The target is the small ribosomal subunit protein uS3 from a Candidatus Parcubacteria bacterium, possibly a single domain of it: MGQKVHPTAFRIGQTTNWISRWFTSRMYRKFLAQDVALRRFLAAKTDKAGIAKVEIERSGATTTVIISTSRPGVLVGRGGGGIEALKKDFVRLLGAQDREVRVEVREVRRPDSEAPLIAQLVAQELLKRLPFRRVMRQTITKVMQSRDVRGAKIMLSGRLGGSEMSRSEMLQQGQLPLQSLRANIDYAQKHTFTPYGVIGVKVWIYKGEVFDESAKLKGQSSP

The starting binder is a nanobody, numbered sequentially along its chain: QVQLVESGGGLVQAGGSLRLSCAASGSISSINSMGWYRQAPGKERELVAAISSGGSTNYADSVKGRFTISRDNAKNTVYLQMNSLKPEDTAVYYCNFNLFSRLPGRYIFDLYWGKGTPVTVSS

Structures and binding outcomes alike are predictions computed from modelled interfaces, not measurements.

## Candidate 1: Y107W with Y112F

Once Y107W and Y112F were adopted together, the binder was predicted to bind the target more tightly, and both were carried forward. The two positions lie in CDR3. Tyr107 had rested against the target's Pro72, Val76 and Val105 and paired with Val105 through its backbone; Trp107 did all of this too. Phe112 kept Tyr112's contact with the target's Glu100. The contact lists therefore do not explain the gain. The larger aromatic surface of tryptophan may have helped against the nonpolar patch, but the two substitutions were not separated, so neither can be credited.

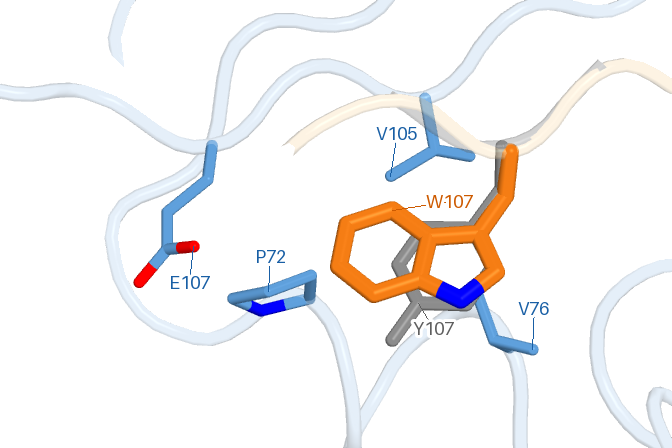
Close-up of Y107W, with the old side chain in gray, the new one in orange and the target's Pro72, Val76, Val105 and Glu107 in blue. Throughout, dashed lines are the polar contacts of just the one model drawn; only those that persist from model to model count as bonds in the text.

## Candidate 2: F109L

When introduced into the current lead, F109L was predicted to impair binding, so Phe109 stayed. This CDR3 residue had sat against the target's Gly80 and Ile83, with its backbone paired to Val103. Leu109 kept the pairing and Ile83, and reached the target's Glu84 and Lys87 as well. The trouble appeared next door: the binder's Leu111 lost both its backbone pairing and its side-chain contact with the target's Val101. That loss probably outweighed what the leucine gained.

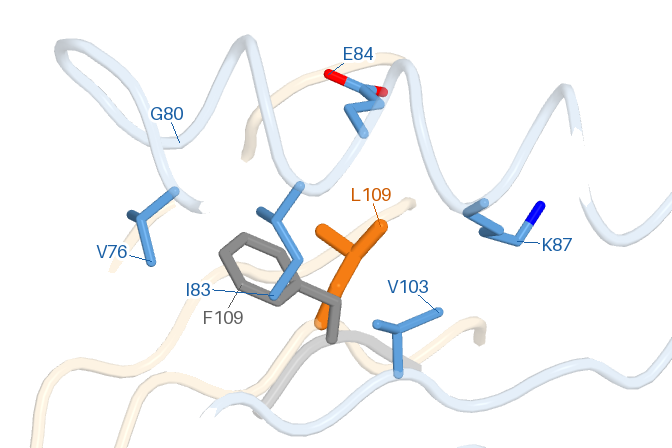
Close-up of F109L, with the target's Val76, Gly80, Ile83, Glu84, Lys87 and Val103.

## Candidate 3: G105L with F109N

With G105L and F109N together, the binder was predicted to bind far less strongly, and the current lead was unchanged. Gly105 had paired with the target's Glu107 backbone to backbone, while Phe109 had covered Gly80 and Ile83 and paired with Val103. With both replaced, the model could not place the binder reliably, so there are no new contacts to interpret. Asparagine is polar and a poor match for the nonpolar side chain of the target's Ile83, which may have contributed. The share owed to G105L is unknown.

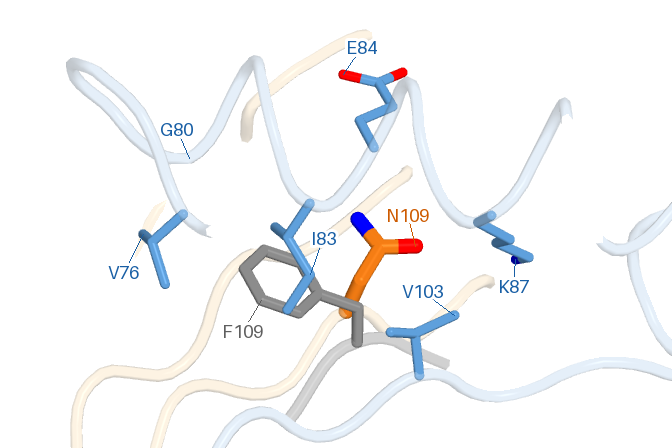
Close-up of F109N, with the target's Val76, Gly80, Ile83, Glu84, Lys87 and Val103.

## Candidate 4: N32K with D110E

The N32K and D110E variant brought no clear gain or loss in predicted binding, and it was not carried forward. In CDR1, Asn32 had hydrogen-bonded to the target's Glu84. Lys32 instead bonded to the backbone of Gly79, so its positive charge was not modelled in a salt bridge with that nearby acid. In CDR3, Glu110 preserved Asp110's salt bridge and contact with the target's Arg102. Keeping the negative charge there probably helped hold binding steady, although the pair was tested only as a unit.

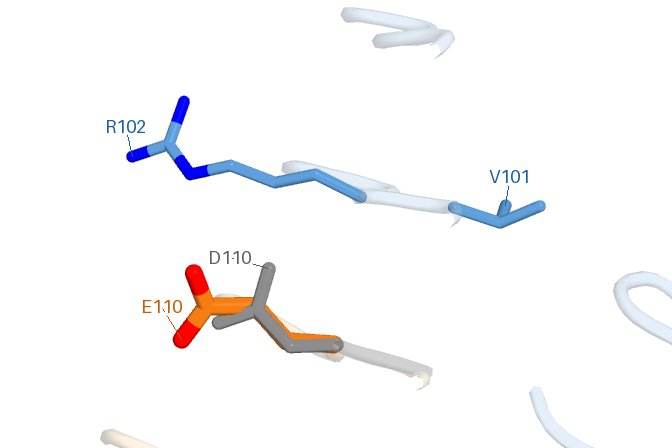
Close-up of D110E, with the target's Val101 and Arg102.

## Candidate 5: I108Y with L111A

The effect of I108Y and L111A on predicted binding was strongly negative, and the current lead stood. In CDR3, Ile108 had lain against the target's Arg102 and Glu104, and Leu111 had both paired with Val101 through its backbone and covered it with its side chain. The altered binder could not be placed with confidence, so its contacts are unknown. Alanine offers much less nonpolar surface than leucine to set against Val101, a plausible part of the loss. How much I108Y contributed cannot be told.

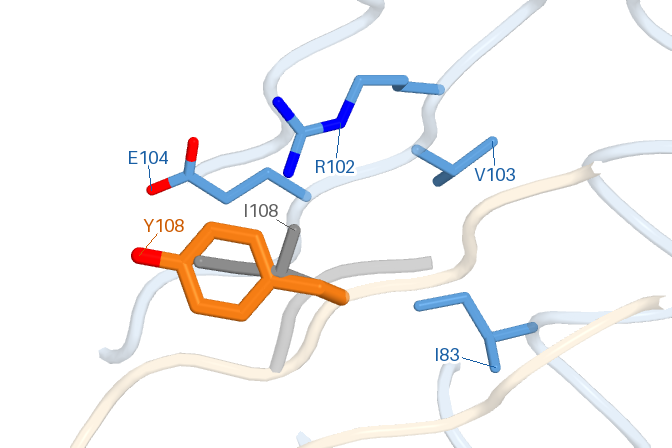
Close-up of I108Y, with the target's Ile83, Arg102, Val103 and Glu104.

## Candidate 6: G105A

Once G105A was introduced, the binder was predicted to bind about as before, and Gly105 was retained. Residue 105, in CDR3, met the target through its backbone, and Ala105 made the same pairing with Glu107. That probably explains the small effect: alanine adds only a methyl group and leaves the backbone free to pair. Other contacts were traded. The binder's Asn98 lost its hydrogen bond to the target's Lys87, for example, while Phe109 gained contact with that same lysine.

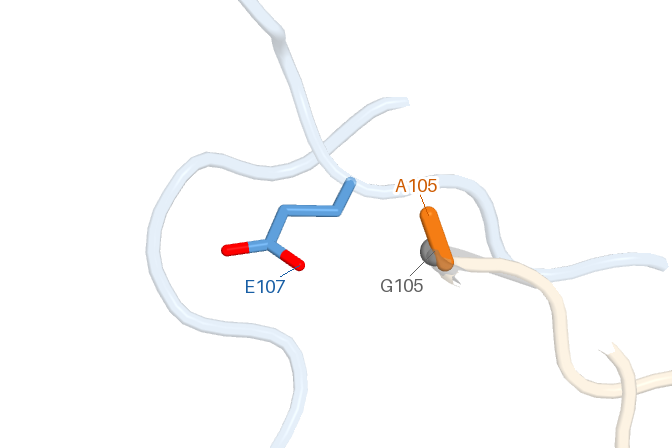
Close-up of G105A, with the target's Glu107.

## Candidate 7: N32L

When introduced into the current lead, N32L was predicted to improve binding, and it was carried forward. Asn32, in CDR1, had hydrogen-bonded to the target's Glu84. Leu32 cannot make that bond and instead lay against the same residue. Leucine's larger nonpolar side chain may have found useful contact with the carbon portion of the glutamate. This is a tentative reading, since the contacts show one kind of interaction exchanged for another rather than an obvious gain.

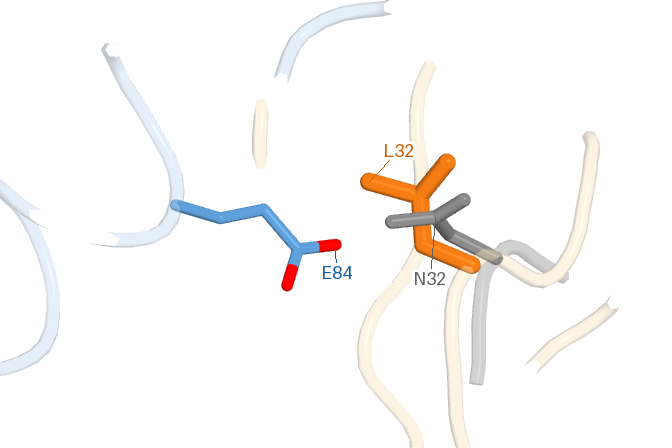
Close-up of N32L, with the target's Glu84.

## Candidate 8: F109L

With F109L now tried beside Leu32, the binder was predicted to bind less strongly, and Phe109 was kept. The phenylalanine had rested against the target's Val76 and Ile83; the leucine gave up Val76, kept Ile83 and added Glu84 and Lys87. Its backbone pairing with Val103 survived. The binder's Ser33 also gained a hydrogen bond to Glu84. Yet Leu111 again lost its pairing and contact with the target's Val101, and Phe112 lost Glu100. Disruption along this stretch of CDR3 is the likelier reason for the decline.

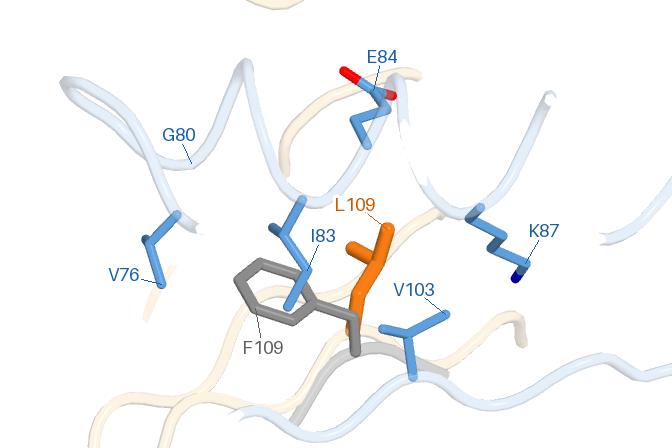
Close-up of F109L, with the target's Val76, Gly80, Ile83, Glu84, Lys87 and Val103.

## Candidate 9: F109I

The F109I variant was dropped, as it was predicted to bind the target worse. Ile109 kept the backbone pairing with Val103 and touched the target's Ile83, Glu84, Lys87 and Val103, giving up the contact Phe109 had made with Val76. Locally this looks like a fair exchange. As with leucine in the previous candidate, however, the binder's Leu111 came away from the target's Val101 and Phe112 from Glu100, which may account for the weaker prediction.

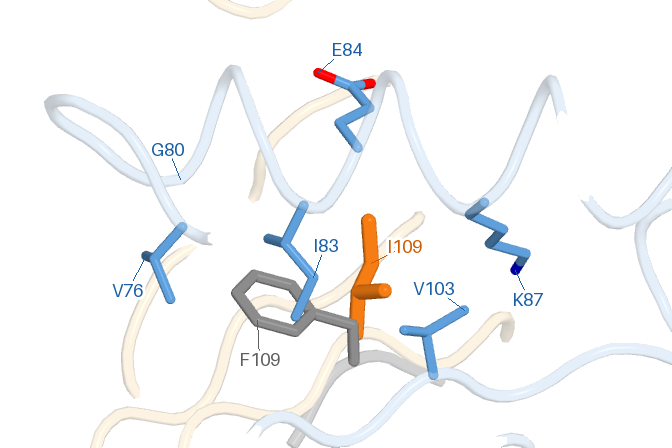
Close-up of F109I, with the target's Val76, Gly80, Ile83, Glu84, Lys87 and Val103.

## Candidate 10: W107Y with F109L

The effect of W107Y and F109L on predicted binding was strongly negative, and the current lead kept Trp107 and Phe109. Tyr107 held on to the target's Pro72, Val76 and Val105 and to its backbone pairing, losing only tryptophan's contact with Glu107. Leu109 exchanged Val76 for Glu84 and Lys87, as before. The whole binder shifted in the model, though: Ile108 lost the target's Arg102, and Leu111 lost Val101. The shift probably mattered more than the direct exchanges at 107 and 109.

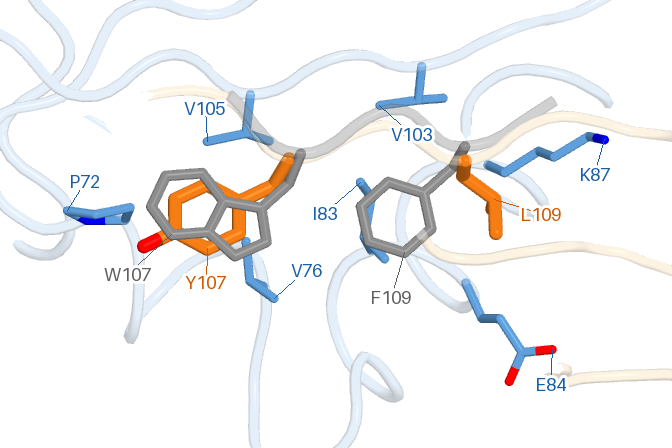
Close-up of W107Y and F109L, with the target's Pro72, Val76, Ile83, Glu84, Lys87, Val103 and Val105.

## Candidate 11: S52T with W107Y and F109L

Once S52T, W107Y and F109L were adopted together, the binder was predicted to bind more tightly, and all three were carried forward. Tyr107 kept the target's Pro72 and Val76 and its pairing with Val105, though not its side-chain contact there. Leu109 again met Ile83, Glu84 and Lys87. This time the binder's Leu111 kept its hold on Val101, which may be why leucine was tolerated.

S52T, in CDR2, was the only difference from the previous candidate, so the reversal depended on it. Yet neither Ser52 nor Thr52 had a steady contact with the target, and the contacts do not show how it acted.

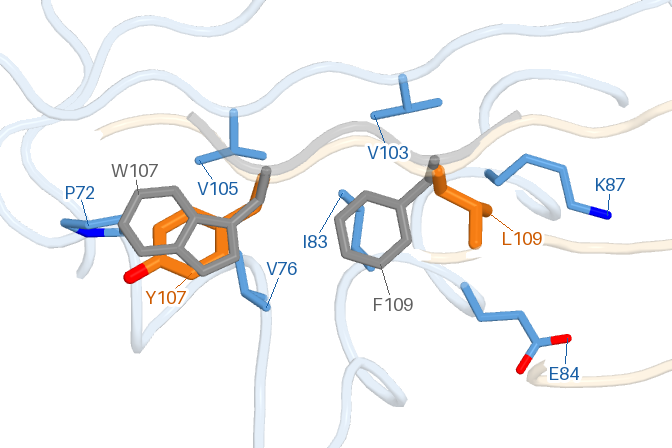
Close-up of F109L and W107Y, with the target's Pro72, Val76, Ile83, Glu84, Lys87, Val103 and Val105.

## Candidate 12: L109I

When introduced into the current lead, L109I was predicted to impair binding severely, and Leu109 stayed. Ile109 retained every contact of the leucine, including the pairing with Val103, and added side-chain contact with that valine. Size and polarity hardly differ between the two, so neither explains so large a drop. Elsewhere, the binder's Leu111 lost its backbone pairing with the target's Val101, Leu32 lost Gly80 and Arg45 lost Asp98. Isoleucine's different branching may have disturbed the loop.

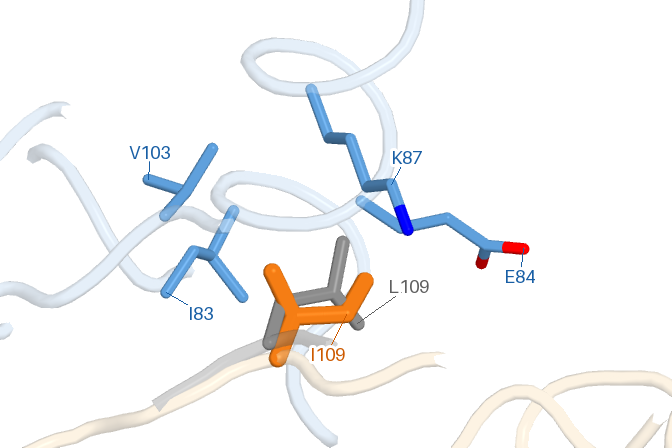
Close-up of L109I, with the target's Ile83, Glu84, Lys87 and Val103.

## Candidate 13: N98T

With N98T, the binder was predicted to bind less strongly, and Asn98 was retained. This CDR3 residue had hydrogen-bonded to the target's Lys87. Thr98, also polar, kept that bond and added side-chain contact with the lysine, so the direct interaction does not explain the decline. Some surrounding contacts were lost: the binder's Leu32 with Gly80, Arg45 with Asp98 and Leu109 with Glu84. A small rearrangement around position 98 is a possible cause, no more.

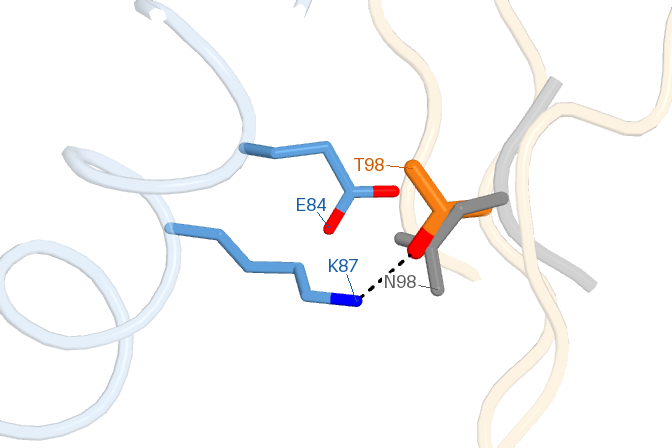
Close-up of N98T, with the target's Glu84 and Lys87.

## Candidate 14: F100Y with Y107I and L111F

The variant carrying F100Y, Y107I and L111F was dropped, with worse predicted binding. All three positions are in CDR3. Tyr100 kept the target's Gly80 but lost the Val76 and Ile83 that Phe100 had covered. Ile107 still paired with Val105 but lost Pro72 and Val76. Phe111 kept Leu111's contacts with Lys87 and Val101 and added Ile83. The thinner cover over the nonpolar patch at Pro72 and Val76 may have cost more than Phe111 gained, but the three effects cannot be separated.

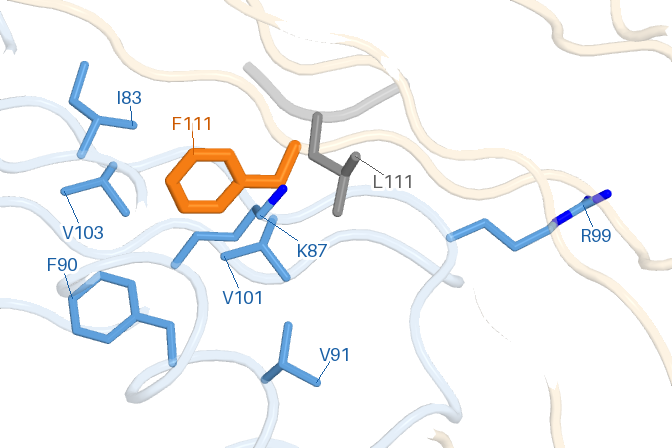
Close-up of L111F, with the target's Ile83, Lys87, Phe90, Val91, Arg99, Val101 and Val103.

## Candidate 15: N98D

The effect of N98D on predicted binding was negative, and Asn98 remained in the current lead. Opposite charges gave Asp98 a salt bridge with the target's Lys87 in place of asparagine's hydrogen bond. The binder's Ser33 and Ser53 also gained hydrogen bonds to Glu84. Against this, Ile108 lost Arg102, Leu109 lost Glu84 and Leu111 lost Lys87. The new salt bridge apparently did not repay the loss of side-chain contact elsewhere in CDR3.

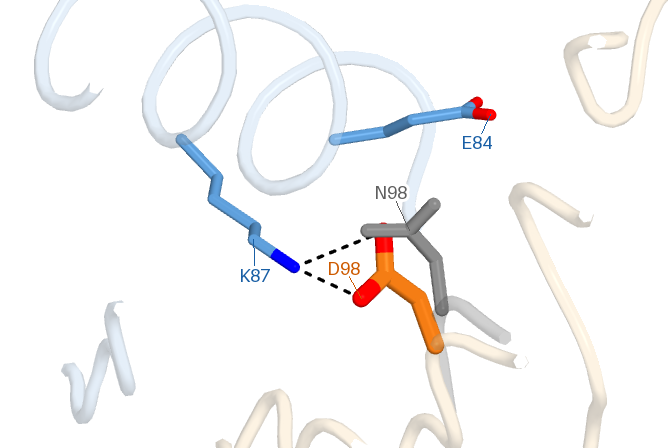
Close-up of N98D, with the target's Glu84 and Lys87.

## Candidate 16: Y107V with I108W and D110Y

With Y107V, I108W and D110Y together, the binder was predicted to bind far less strongly, and the current lead was unchanged. Tyr107 had covered the target's Pro72 and Val76 and paired with Val105, Ile108 had lain against Arg102 and Glu104, and Asp110 had formed a salt bridge with Arg102. The model gave no dependable placement for the altered CDR3. Tyrosine lacks the negative charge needed for that salt bridge, a likely contributor, though the share of each substitution is unknown.

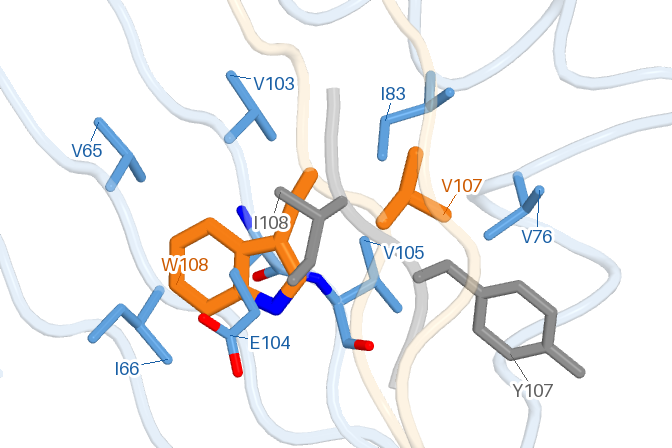
Close-up of I108W and Y107V, with the variant laid onto the earlier design's pose and the target's Val65, Ile66, Val76, Ile83, Val103, Glu104 and Val105 shown.

## The best design

The lead from candidate 11 remained the best. It differs from the starting binder by N32L, S52T, F109L and Y112F, with position 107 back to tyrosine, and is predicted to bind far better than the start.

Its sequence: QVQLVESGGGLVQAGGSLRLSCAASGSISSILSMGWYRQAPGKERELVAAITSGGSTNYADSVKGRFTISRDNAKNTVYLQMNSLKPEDTAVYYCNFNLFSRLPGRYILDLFWGKGTPVTVSS

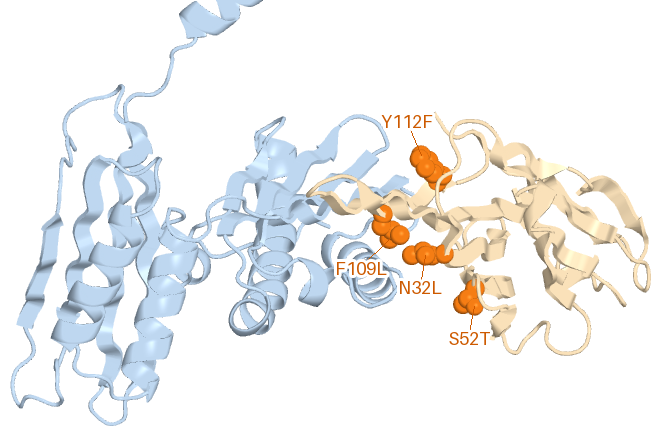
The whole final complex, with the target in pale blue, the binder in pale orange and the side chains that differ from the start as orange spheres.

## What this target wants from a binder

The predictions favor a CDR3 that pairs, backbone to backbone, with the target strand running from Val101 to Glu107, while its side chains cover the neighboring helix. Binder positions 105, 107, 109 and 111 supply the pairing. Leu111's hold on Val101 deserves particular care: it weakened in every losing single substitution at 109.

Position 107 favors an aromatic residue over Pro72 and Val76. Tyrosine and tryptophan both appeared in leads, while isoleucine and valine appeared only in losing combinations. Position 109 wants a nonpolar side chain, but the choice depends on context: leucine succeeded only alongside S52T, and isoleucine lost to both phenylalanine and leucine. Phe100, Ile108 and Leu111 are best kept, although their replacements were tested only in groups.

Charge matters opposite Arg102, where position 110 should stay acidic; aspartate and glutamate both kept the salt bridge. The binder's Arg106 forms another with Glu104 but was never varied. At position 98, asparagine facing Lys87 was favored over threonine and aspartate, so a stronger charge match is not automatically better. At position 32, leucine against Glu84 was favored over asparagine.

Position 105 tolerated glycine or alanine; leucine there was tried only in a failed pair. The benefit of Thr52 is unexplained, and that of Phe112 was never isolated. Above all, the predictions caution against changing several CDR3 contact residues at once, and against judging a substitution only by the contacts it makes itself.